A threonine on one helix of the DUF86 domain-containing protein from Blastochloris sulfoviridis is the focus of this site, drawing hydrogen bonds to both its side chain and its backbone from a 115-residue starting nanobody. All structures here are computer models, and the effects on binding are predicted from them rather than measured.

Target sequence: MSSSCRSTSPGWHASSNGTPSMPTDRPAVRFQDIIEAIDSIRAYVGDMEPADLVEHTLVLDGVAYCLLRISEAAMKLGPAADTLAPGQPWPQIRTVGNWLRHRYDGVDIEIVRRIVWHDLDGLRAACARALETLGEQG

Starting nanobody: QVQLQESGGGLVQPGGSLRLSCAASGSTIKNYVVGWYRQPPGKQREWVATITKKGGTSYADSVKGRFAISRDNAKNTVYLQMNDLKPEDTAVYYCNAISADSESWGQGTQVTVSS

Numbering is sequential along each chain, not by an antibody scheme. The threonine, target T83, is initially contacted by binder residues Y37, T50, N96 and I98. Each design is made from, and compared with, the best so far, called the baseline.

## Design 1: I98->Q

The I98->Q variant is predicted to bind tighter than the starting nanobody. In CDR3, isoleucine lies against target P27, A80, T83 and L84, and glutamine keeps all but P27. The binder shifts, bringing its S58 against target P86 while losing some packing and a backbone hydrogen bond elsewhere. These contacts do not readily explain the gain. Q98 is carried forward.

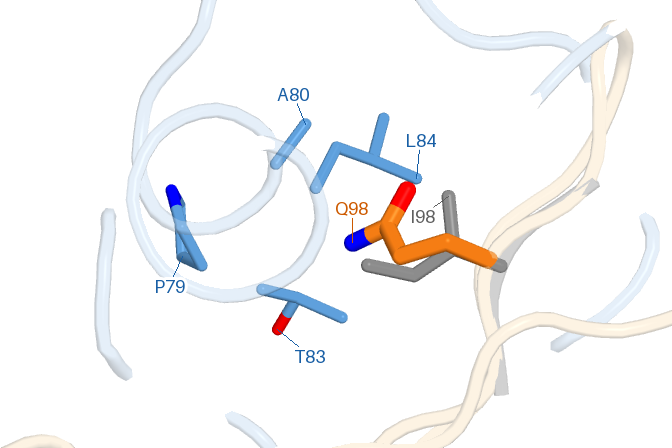
I98->Q near target P79, A80, T83 and L84, with the old binder overlaid on the new pose (old side chain gray, new orange, target blue). Here and below, any dashes link polar atoms that lie close in one sampled model; the discussion ignores those that don't recur across predictions.

## Design 2: T50->R

Once T50->R is introduced, the nanobody becomes a far weaker binder in the model. Arginine keeps this CDR2 position's hydrogen bond to the target T83 backbone and adds packing against T83 and P86. However, the pose moves, and binder Y37 loses its own bond to that backbone and its contact with target D82. The long, charged side chain probably unsettles its neighbors. T50 stays.

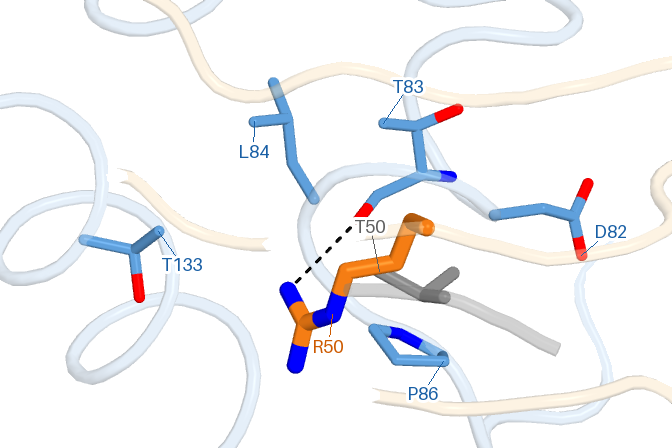
T50->R beside target D82, T83, L84, P86 and T133.

## Design 3: S99->D/S102->L

The model estimates that S99->D/S102->L greatly diminishes binding. In CDR3, S99 only grazes target P27 and L134, and S102 has no stable contact. In the shifted pose, aspartate brushes target L134 and leucine brushes P23 and T24. Such marginal contacts do not explain the loss, and neither substitution can be blamed alone. Both are dropped.

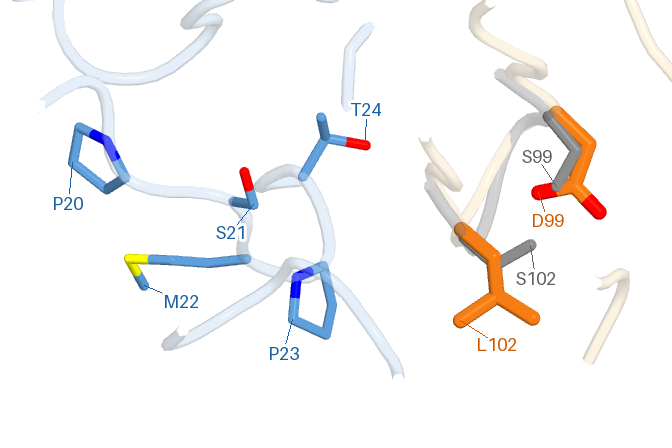
S99->D/S102->L with target P20 through T24.

## Design 4: K54->W

Against the baseline, the K54->W variant is predicted to bind far more weakly. The CDR2 lysine rests against target E136, whereas the variant cannot be placed reliably. A bulky, neutral ring may suit this acidic loop residue less well than a flexible, positive chain. K54 stays.

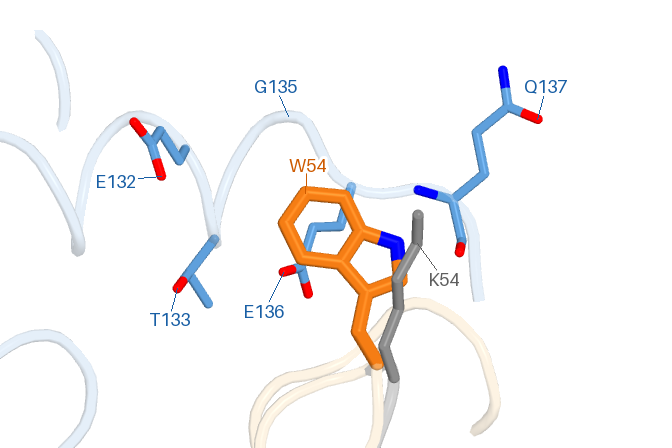
K54->W, overlaid on the earlier pose, near target T133, G135, E136 and Q137.

## Design 5: K53->T

With K53->T in place, the nanobody becomes a weaker predicted binder. K53, in CDR2, hydrogen-bonds to the backbone of target L134 and E136 and lies along E136, while threonine makes no lasting contact. The binder moves, and its K54 gains a salt bridge to E136, but its V33 and T52 leave target T133. Threonine is probably too short to replace lysine's bonds, and K53 is kept.

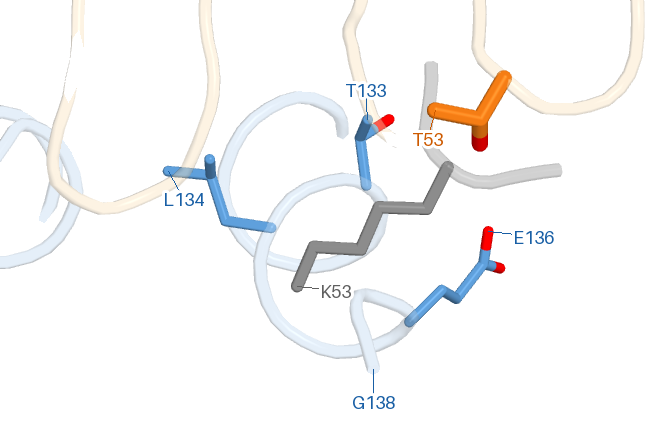
K53->T with target T133, L134, E136 and G138.

## Design 6: N96->Y/S102->G

By the model's estimate, N96->Y/S102->G boosts binding. In CDR3, asparagine's hydrogen bond to target T83 gives way to tyrosine packing against P79 and T83, while position 102 remains without a steady partner. As the pose adjusts, binder Y37 and T50 regain packing on target P79 and T83, respectively, and binder Q98 leaves T83. Aromatic rings pair well with proline, and glycine may relax the loop, but their contributions are not separated here. Both enter the baseline.

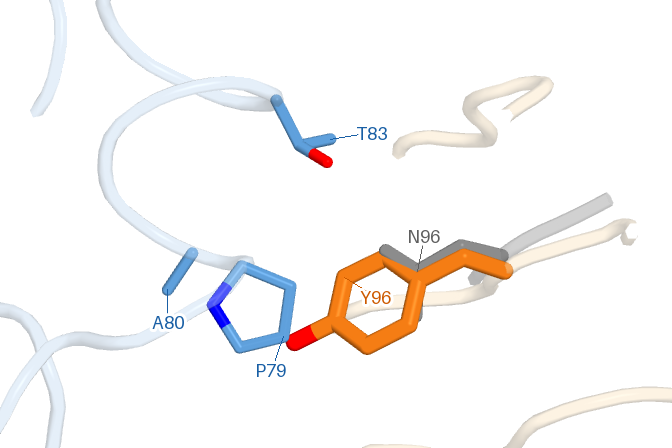
N96->Y beside target P79, A80 and T83.

## Design 7: K54->A

The K54->A variant is expected to bind more weakly than the baseline. Lysine's packing against target E136 is replaced by a hydrogen bond from the alanine backbone, and binder E103 gains contact with target P23. Since both alanine and tryptophan fall short, lysine's reach or charge probably matters. The baseline is unchanged.

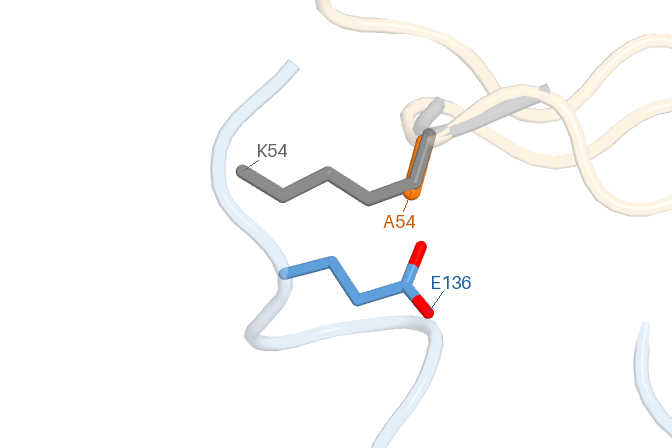
K54->A at target E136, with the old binder overlaid on the new pose.

## Design 8: D101->M

Once D101->M is made, the nanobody is modelled as a weaker binder. The CDR3 aspartate forms a salt bridge with target R26 in this baseline, and methionine finds no stable partner. Loss of the charge pair is the likely cause, and D101 remains.

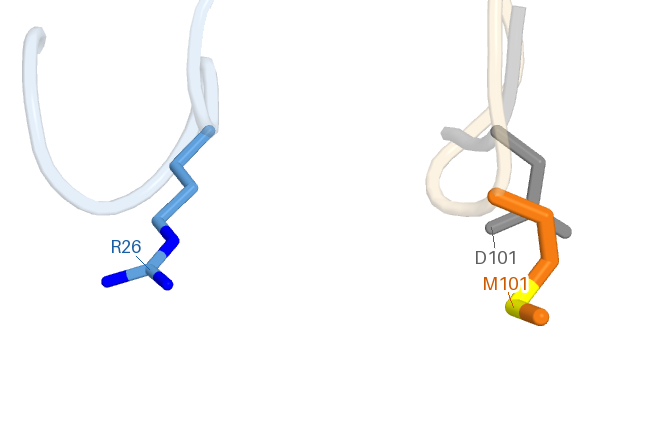
D101->M with target R26.

## Design 9: T50->K

The model indicates that T50->K sharply diminishes binding. Threonine both touches target T83 and bonds to its backbone, but no dependable pose emerges with lysine. Together with the arginine result, this suggests that long, positive side chains fit poorly here. T50 is retained.

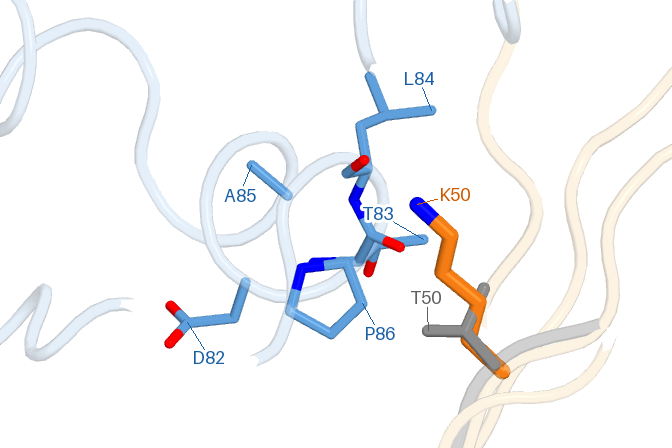
T50->K, overlaid on the earlier pose, beside target D82 through P86.

## Design 10: Y96->S/E103->I

Relative to the baseline, the Y96->S/E103->I variant has far weaker predicted binding. Serine gives up tyrosine's packing on target P79 and T83, keeping only a faint touch on T83, and the pose shifts. CDR3 position 103 skims target P79 with either side chain. The missing ring is a plausible cause, although the pair does not isolate it. Neither substitution is kept.

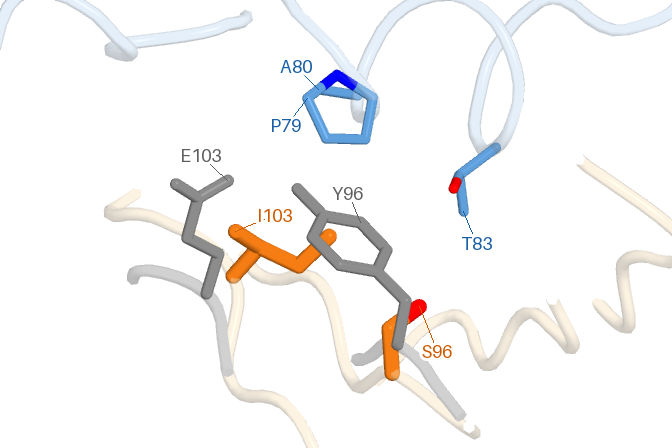
Y96->S/E103->I near target P79, A80 and T83.

## Design 11: Y96->W

Introducing Y96->W makes the nanobody a much weaker predicted binder. Tyrosine fits against target P79 and T83, whereas the tryptophan variant has no trustworthy placement. Aromatic character alone seems insufficient, perhaps because the double ring is too large. Y96 stays.

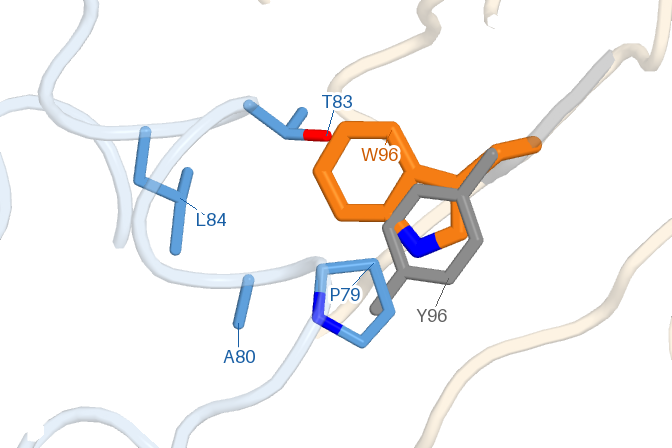
Y96->W, overlaid on the earlier pose, with target P79, A80, T83 and L84.

## Design 12: T52->N/Y96->I

The model estimates that T52->N/Y96->I strongly reduces binding. In the baseline, CDR2 residue T52 meets target T133, and binder Y96 meets target P79 and T83. The variant's pose is too uncertain to show which change is responsible, and both are discarded.

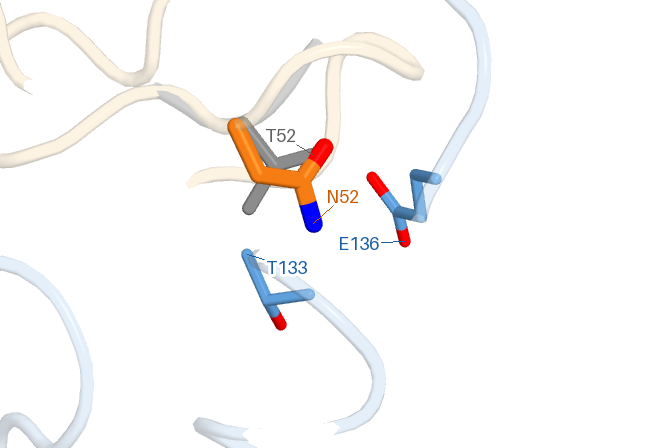
T52->N, overlaid on the earlier pose, near target T133 and E136.

## Design 13: E103->G

Compared with the baseline, the E103->G variant is predicted to bind tighter. Glutamate hardly reaches target P79, whereas glycine forms a backbone-to-backbone hydrogen bond with target T24. Other binder residues engage the same target loop: Y96 packs against P23, Q98 bonds to the T24 backbone, and framework W105 bonds to the S21 backbone. In exchange, Y96 leaves target T83 and Q98 leaves target L84. Removing the side chain apparently lets the two backbones approach. G103 joins the baseline.

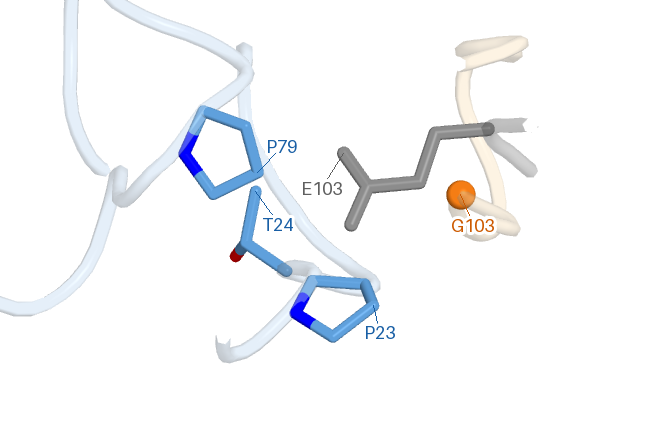
E103->G with target P23, T24 and P79.

## Design 14: Q98->W

After Q98->W, the nanobody becomes a far weaker binder in the model. Glutamine bonds to the target T24 backbone and sits against P27 and A80, while tryptophan yields no reliable pose. A rigid, bulky ring probably cannot occupy a space that accepts glutamine or isoleucine. Q98 is kept.

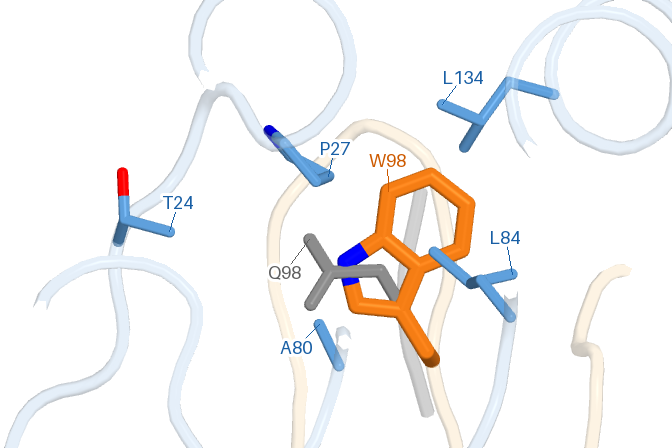
Q98->W among target T24, P27, A80, L84 and L134.

## Design 15: G103->T

The calculation indicates that G103->T greatly diminishes binding. Glycine pairs with the target T24 backbone, and the threonine variant cannot be positioned with confidence. As with glutamate, a side chain here may obstruct close approach to the target loop. G103 remains.

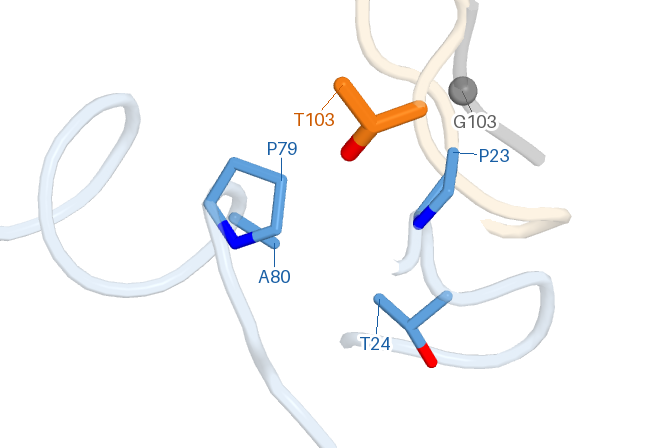
G103->T, overlaid on the earlier pose, near target P23, T24, P79 and A80.

## Design 16: Y96->V

The Y96->V variant is computed to bind more weakly than the baseline. Tyrosine now contacts two target prolines, P23 and P79, whereas valine only grazes target P23 and T83. Binder Q98 recovers contact with target L84, without making up the loss. Valine appears too short to span the prolines, and Y96 is retained.

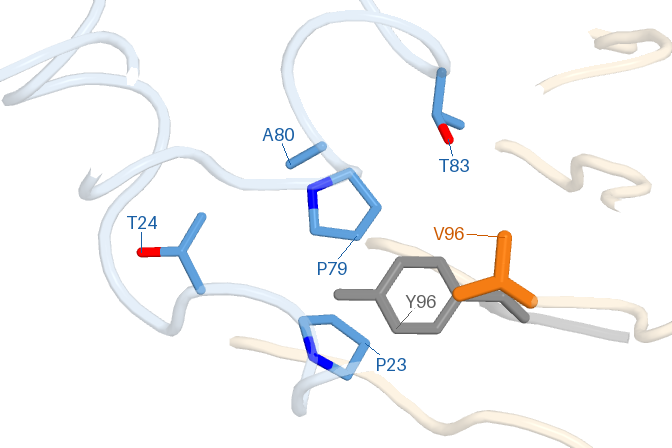
Y96->V with target P23, T24, P79, A80 and T83.

## Design 17: V33->I/S104->G

Once V33->I/S104->G is introduced, predicted binding stays about the same. In CDR1, valine contacts target T83 and L84, and isoleucine keeps L84 but trades T83 for T133 and L134. CDR3 position 104 lightly touches target P23 either way. The exchanged contacts may be of similar value, or the two substitutions may offset each other. Neither is carried forward.

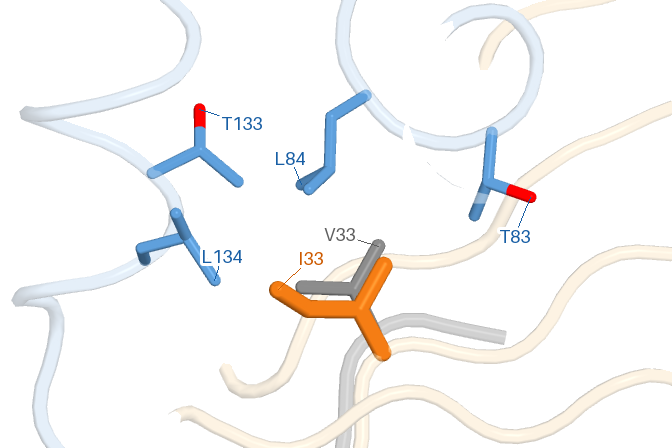
V33->I beside target T83, L84, T133 and L134.

## Final design

Design 13 is the best overall, carrying N96->Y/I98->Q/S102->G/E103->G. It is predicted to bind far better than the starting nanobody, and its interface is modelled with confidence.

Final sequence: QVQLQESGGGLVQPGGSLRLSCAASGSTIKNYVVGWYRQPPGKQREWVATITKKGGTSYADSVKGRFAISRDNAKNTVYLQMNDLKPEDTAVYYCYAQSADGGSWGQGTQVTVSS

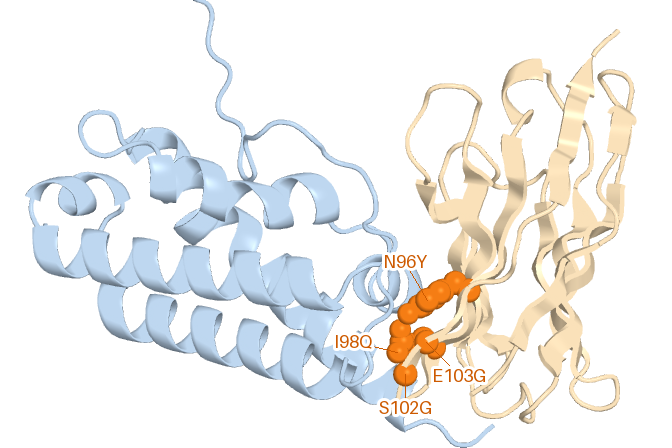
The final complex, with the target pale blue, the binder pale orange and the side chains that differ from the start as orange spheres.

## What the target wants from a binder

The predictions favor a binder that holds the helix around target T83 together with the nearby loops. At the helix, binder Y37 and a compact T50 supply hydrogen bonds, while V33 and W47 add packing. Toward the target loop from S21 to T24, the preferred binder residues are tyrosine at 96 against the two prolines, glutamine at 98 and glycine at 103 for bonds to the T24 backbone, with W105 bonding to S21. Near target E136, lysines are favored at binder positions 53 and 54. Aspartate is preferred to methionine at 101, although its salt bridge to target R26 is not among the final contacts.

The predictions argue against long, positive side chains at binder position 50, tryptophan at 54, 96 or 98, shorter replacements for K53, K54 or Y96, and restoring a side chain at 103.